# Shaping a minibinder against PqqD

The target was coenzyme PQQ synthesis protein D (PqqD) from Clostridium.

Target sequence: MNKSNDFKIKLNLNCEVIRNLEIDDADIDGEKVMMDIENGKYYALNEVGSKIWELTKDKIKINDIINVLLSEYEVGEEQCRESTMNFIERLYNDDLIKIA

Starting minibinder, 70 residues: MRRRRLRRLMALMRSKARDYRRETGRELDMIVFDERNPDNVEGGPPGGLPPDLKERIRRAYRRIVAEEAQ

Every structure and effect below comes from a model's prediction and assessment of the interface, not from measurement.

## The first helix and the pairing strand

The first mutant combined R2I, L6F and M30L, and its predicted affinity was lower than the starting design's. In the binder's first helix, Phe6 reached more of the target than Leu6 had, adding Val33 and Met34, while binder position 2 stayed peripheral. On the binder's strand, Met30 had nestled against target Tyr43, Leu45, Phe87, Arg90 and Leu91, and leucine lost Leu45 and Phe87. A shorter, branched side chain may fill this largely hydrophobic pocket less well. The starting design remained the template, the best design so far and the basis for the next mutant.

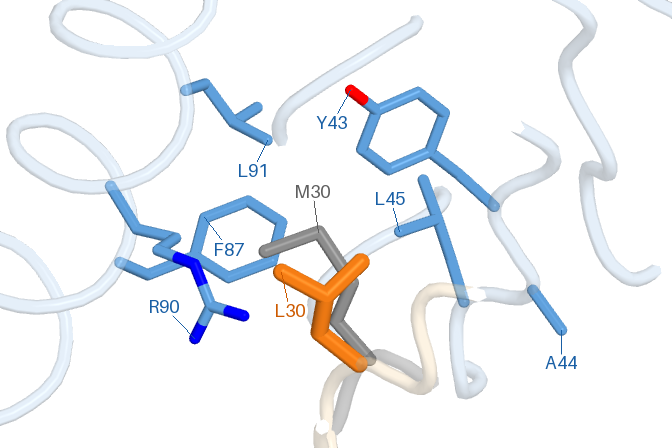
M30L among target Tyr43, Leu45, Phe87, Arg90 and Leu91, with the old side chain gray, the new one orange and target residues blue. Dashes in these pictures mark polar contacts in a single prediction; the text goes by what most predictions agree on, which may be fewer bonds.

With E27S and F33H, the modelled interface deteriorated sharply. Binder loop residue Glu27 had hydrogen-bonded to target Asn46, and strand residue Phe33 had paired its backbone with target Tyr42. The mutant could not be placed reliably on the target, leaving the part played by each substitution unclear.

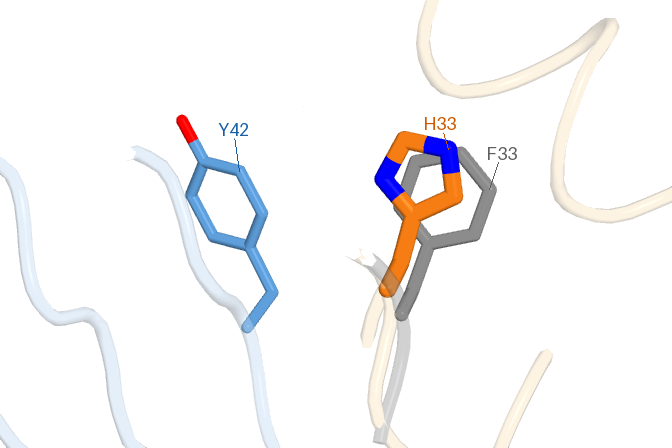
F33H beside target Tyr42.

M10L with I31L was predicted to be advantageous, and this mutant became the template. In the binder's helix, Leu10 kept methionine's contacts with target Val33, Met35 and Tyr42 and added Tyr43. On the strand, Leu31 made the same backbone hydrogen bond to target Ala44 as isoleucine had. Snugger hydrophobic packing under the helix is a plausible cause, but either substitution could have been responsible.

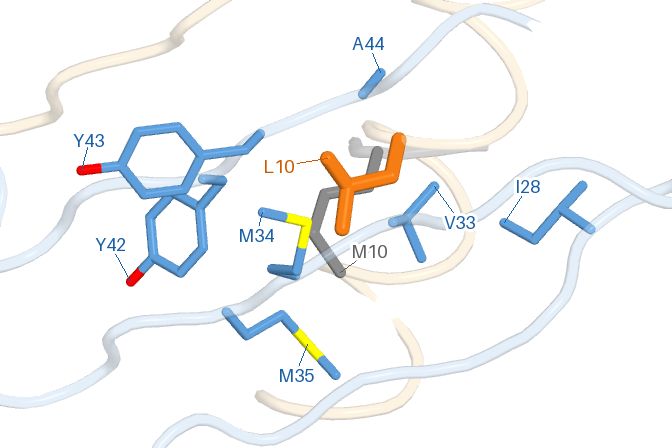
M10L near target Val33, Met35, Tyr42 and Tyr43.

Two lysines on the strand, L31K and D34K, were expected to reduce affinity greatly. In the template, Leu31 paired with target Ala44 and Asp34 lay against target Lys41. The mutant had no dependable binding arrangement. One lysine may have been repelled by Lys41, and the other put a charge where a hydrophobic side chain had been.

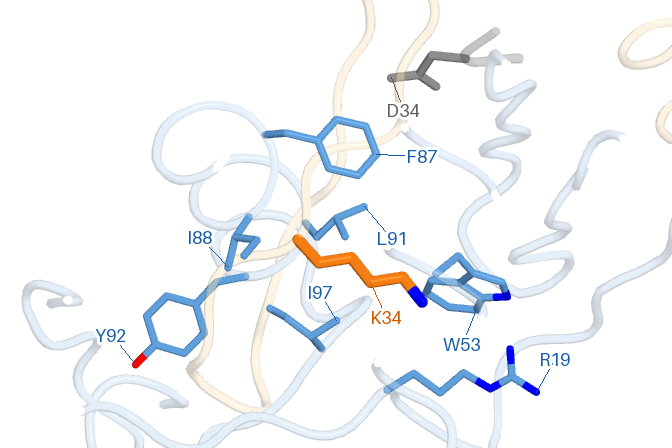
D34K, with the mutant laid onto the template's pose and target Arg19, Trp53, Phe87, Leu91 and Tyr92 among the residues drawn.

Predicted affinity was also far lower for R14Y with L31M. From the binder's helix, Arg14 had formed a salt bridge with target Glu31 and a hydrogen bond to the backbone of target Leu45. Tyrosine cannot supply that charge pairing, although the modelled complex was too uncertain to separate this loss from the strand substitution.

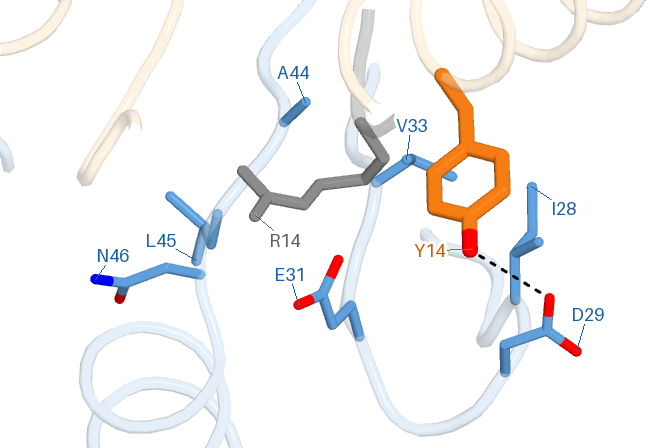
R14Y with target Glu31, Ala44, Leu45 and their neighbors.

The next mutant paired the reversion L31I with R36D, and the modelled interface deteriorated. The strand's backbone bond to target Ala44 survived. In the loop beyond it, Arg36 had hydrogen-bonded to the backbone of target Glu38 and Asn39, whereas aspartate only grazed Asn39 and Gly40. Its short, acidic side chain cannot donate such bonds, which may account for the decline.

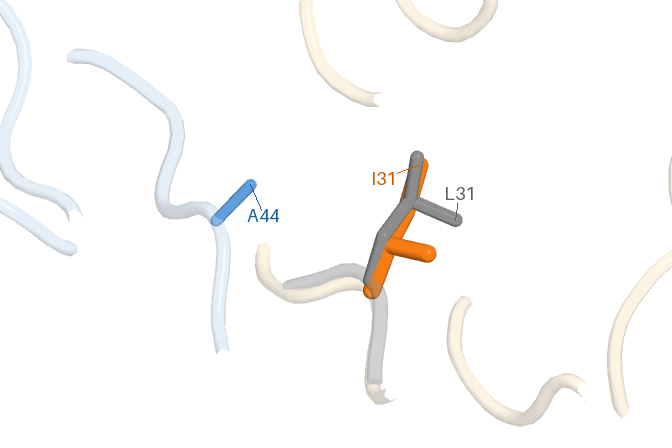
L31I next to target Ala44.

R7I with L31K was predicted to be severely damaging, and no trustworthy complex emerged. Arg7, in the binder's helix, had only brushed the target around Ile28 and Met35. Both mutants carrying Lys31 lost a defined pose, which casts suspicion on a charge at this strand position, though lysine was never tried alone.

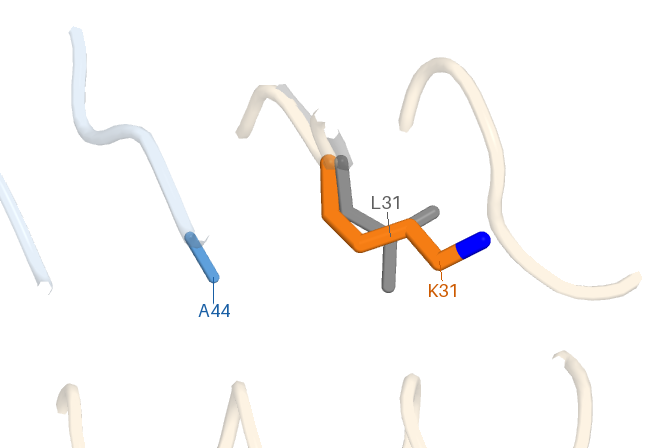
L31K next to target Ala44.

## The loop before the strand and its neighbors

On its own, L28R made predicted affinity much lower. Binder Leu28 had made only glancing contact with target Asn46. The mutant gained a backbone hydrogen bond there, while binder Leu10 lost its contact with target Tyr43. These small changes do not explain so large a drop, but they show that an added hydrogen bond does not guarantee a better prediction.

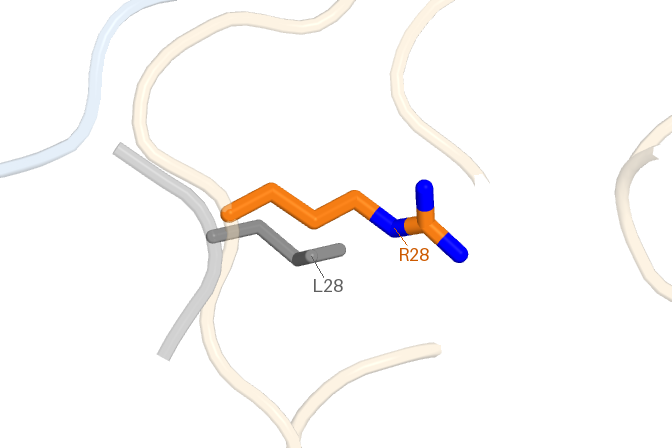
L28R, with no target residue near enough to be drawn.

One position along, D29F was expected to enhance affinity greatly, and it was carried into the template. Binder Asp29 had touched target Phe87 and formed a salt bridge with Arg90. Phenylalanine gave up that bridge, kept the backbone pairing with target Asn46, and settled against Val48, Ile52, Ser83 and Phe87 on the target's helices. Covering this mostly nonpolar patch was apparently worth more than the charge pair.

The binder also shifted. Its Arg5 and Leu9 now met target Tyr42 and its Leu6 reached target Val33, while its Leu10 left Met35, Tyr42 and Tyr43. Some of the gain may have come from this reseating of the helix.

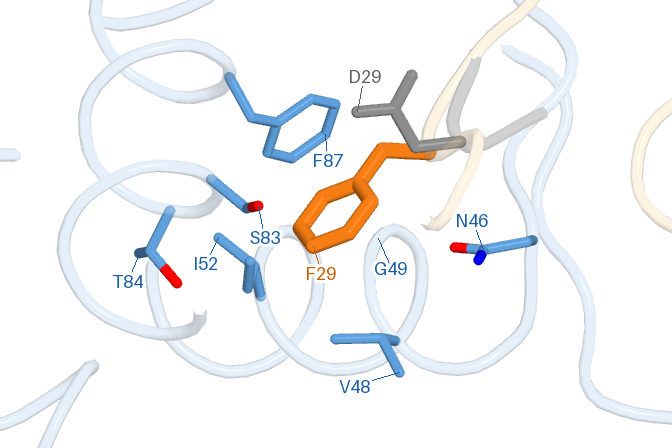
D29F among target Asn46, Val48, Ile52, Ser83 and Phe87.

F33P with E42K caused a steep deterioration in the modelled interface, leaving the binder without a reliable placement. Proline lacks the amide hydrogen used in strand pairing, so it may have broken binder Phe33's backbone link to target Tyr42. Meanwhile, the binder's own Glu42, in a later loop, had formed a salt bridge with target Arg90, which lysine would be expected to repel.

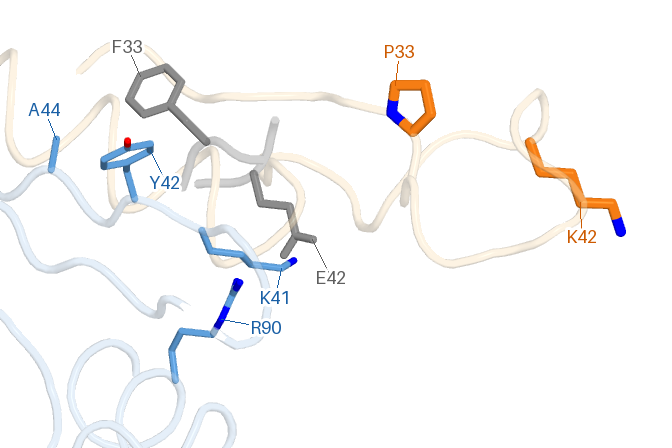
F33P and E42K, with the mutant laid onto the template's pose and target Lys41, Tyr42, Ala44 and Arg90 drawn.

For the combination of L10Y, G25P and F29I, predicted affinity was far lower. Binder Leu10 had sat among target Ile28, Glu31, Val33 and Ala44, while Gly25 had no consistent partner. Tyrosine might crowd the helix contact, proline might strain the loop, and β-branched isoleucine might fit Phe29's patch poorly. With no credible pose, these remain guesses.

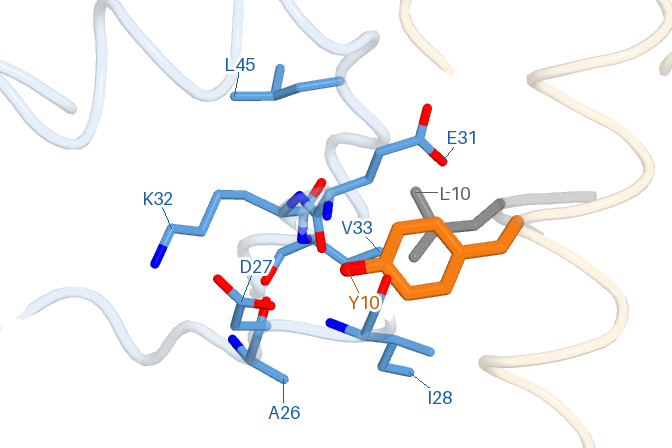
L10Y, with the mutant laid onto the template's pose and target Ile28, Glu31, Val33 and Leu45 among the residues drawn.

L10N, R26Y and M30I together were predicted to be highly damaging. Binder Asn10 hydrogen-bonded to target Glu31 but gave up Val33 and Ala44, and loop residue Tyr26 found target Gln79 and Ser83. On the strand, Ile30 lost target Tyr43 and Leu91, while neighboring Phe29 slipped off Val48 and Ser83. The new contacts seem not to have made up for poorer hydrophobic packing. As with leucine earlier, a branched residue at position 30 covered only part of methionine's pocket.

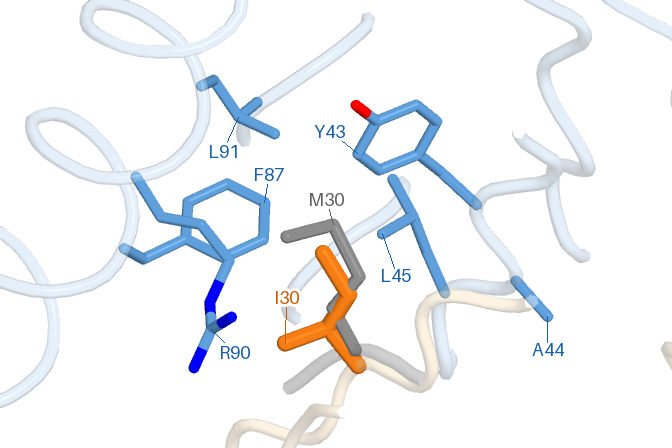
M30I among target Tyr43, Leu45, Phe87, Arg90 and Leu91.

The single substitution F29L was predicted to be tolerated, with essentially no change, and the template kept phenylalanine. Leucine preserved the backbone bond to target Asn46 and the packing against Val48 and Phe87, without reaching Ile52 or Ser83. This suggests that hydrophobic cover over Val48 and Phe87 mattered more than an aromatic ring as such.

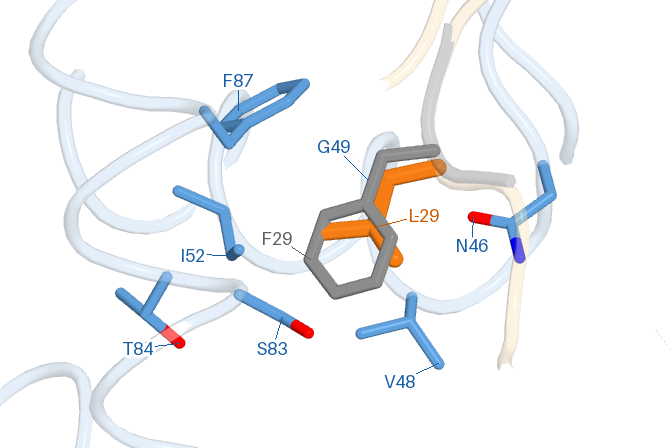
F29L with target Asn46, Val48, Ile52, Ser83 and Phe87.

## The helix face, the strand and the loop near target Arg90

With R5F, G44P and P45V, the modelled interface improved, and all three entered the template. In the binder's helix, Phe5 lay against target Tyr42 without arginine's hydrogen bond. In the later loop, Pro44 lightly touched target Asn86, Phe87 and Arg90, and Val45 took over from binder Pro46 against Asn86. Binder Asp34 also gained a salt bridge with target Lys41, and the backbone of Gly43 bonded to target Arg90. Moving the proline may have set the loop in a more useful shape, but no substitution can be credited individually.

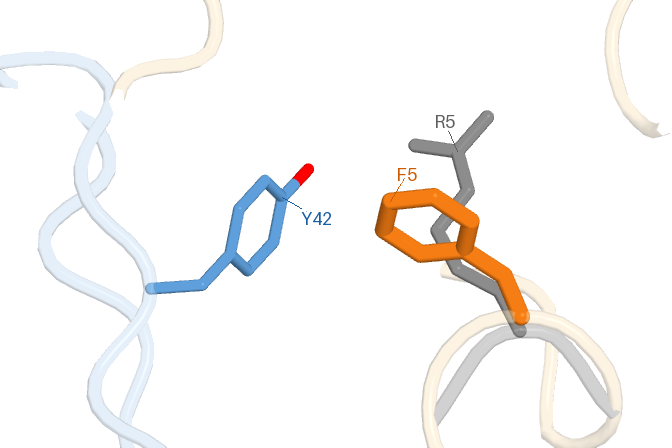
R5F beside target Tyr42.

E27H, L31V and P44L were together expected to reduce affinity. Binder position 27 lost its already faint contacts, and Val31 maintained the pairing with target Ala44. Leu44 pressed against target Phe87 and Arg90, but Arg90 lost both its hydrogen bond to binder Gly43 and its contact with binder Met30. The larger side chain may have disturbed the arrangement around that arginine.

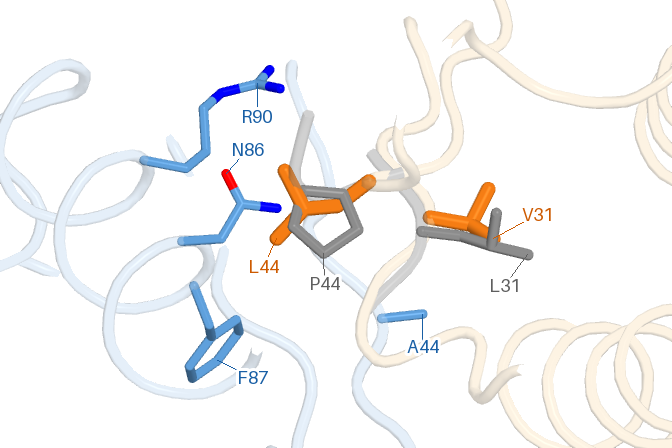
L31V and P44L with target Ala44, Asn86, Phe87 and Arg90.

A mutant carrying F29N, F33I and G43E had much lower predicted affinity. Binder Asn29 added a hydrogen bond to target Asn46 but placed a polar amide against Val48 and Phe87. Leucine had been tolerated against the same pair, so polarity is a likelier problem than size. Binder Ile33 kept its backbone bond to target Tyr42 but no longer packed against it, and Glu43 lost glycine's backbone bond to target Arg90. Any of these could have contributed.

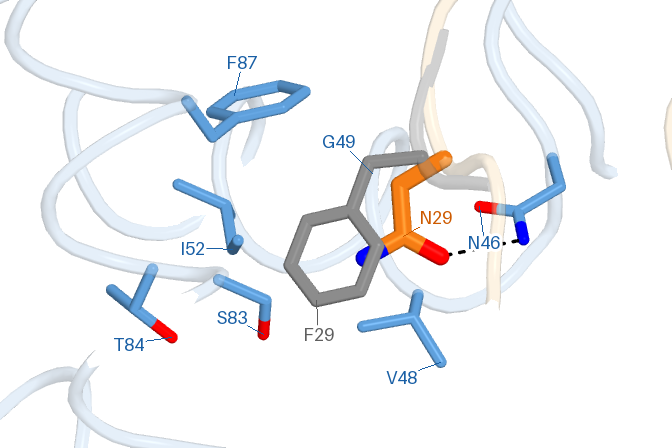
F29N among target Asn46, Val48, Ile52, Ser83 and Phe87.

The modelled interface deteriorated heavily with L9Y and P44M. Binder Tyr9 met target Tyr42 as leucine had, and Met44 made fuller contact with target Asn86, Phe87 and Arg90. However, binder Phe5 lost its hold on Tyr42, and the salt bridge from binder Asp34 to target Lys41 disappeared. Extra bulk may have displaced existing contacts, though that hardly explains the size of the effect.

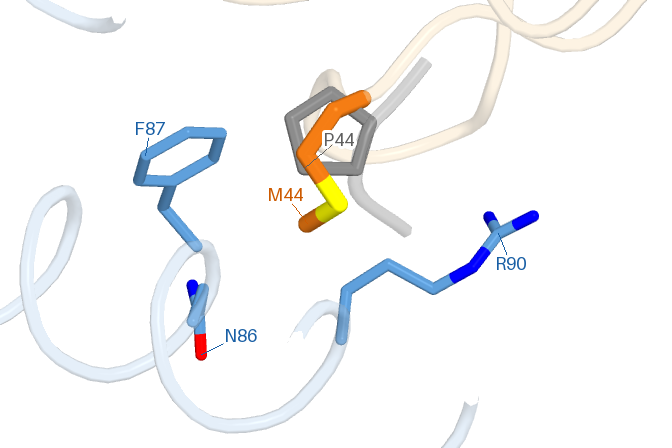
P44M near target Asn86, Phe87 and Arg90.

L10R left predicted affinity about the same and was not adopted. Binder Arg10 stayed against target Ile28, hydrogen-bonded to its backbone and formed a salt bridge with target Glu31. In exchange, it gave up target Val33 and Ala44, and binder Arg14 lost its own bridge to Glu31. One arginine took over the other's partner, and gains and losses seem to have cancelled.

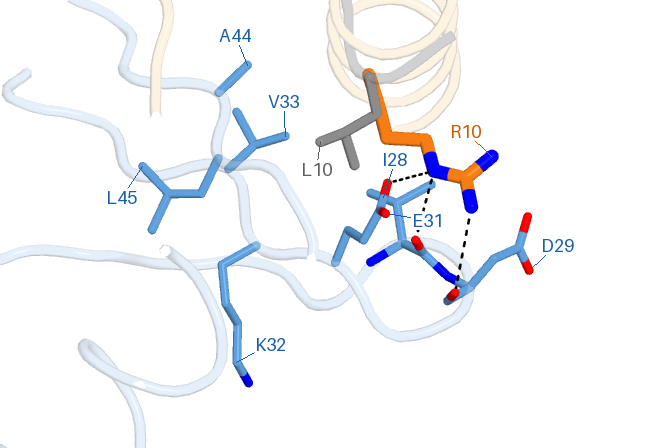
L10R with target Ile28, Glu31, Val33 and Ala44.

## The interface as a whole

The best design carried R5F, M10L, D29F, I31L, G44P and P45V. Its complex was modelled with confidence, and its predicted affinity was far higher than the starting design's.

Final sequence: MRRRFLRRLLALMRSKARDYRRETGRELFMLVFDERNPDNVEGPVPGGLPPDLKERIRRAYRRIVAEEAQ

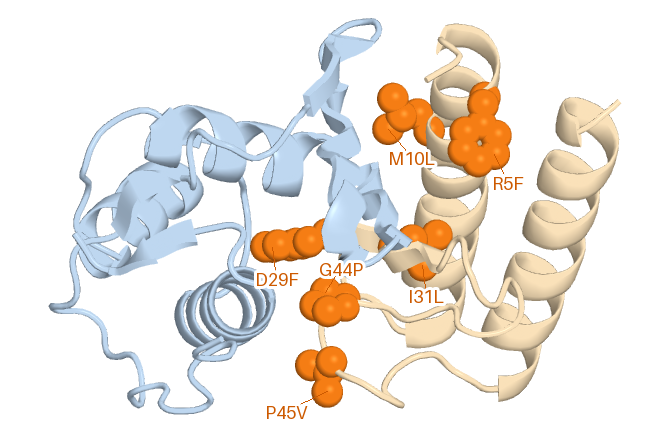
The whole final complex, with the target pale blue, the binder pale orange and the side chains that differ from the start as orange spheres.

The predictions favored a binder that paired its backbone with the edge of the target's sheet, with positions 29, 31, 33 and 35 bonding to target Asn46, Ala44, Tyr42 and Gly40, respectively. The clearest side-chain preference was for phenylalanine or leucine at position 29, covering target Val48 and Phe87. Evidence from combined substitutions also pointed to flexible methionine at 30, spanning the pocket from target Tyr43 to Leu91, along with leucine at 31 and phenylalanine at 33.

Around that core, the favored helix laid hydrophobic residues at positions 5, 6 and 9 over target Tyr42, while position 10 accepted either leucine or arginine. Complementary charges lined the edges, with a binder arginine at target Glu31, binder Asp34 at target Lys41, and binder Glu42 at target Arg90, supported by the Gly43, Pro44 and Val45 loop.

The predictions argued against arginine at binder position 28 and small polar residues at 29. Less certainly, because these came with other substitutions, they disfavored branched residues at 30, lysine or proline in the pairing strand, removal of Arg14 or Arg36, reversal of the acidic charges, and longer side chains at 43 or 44.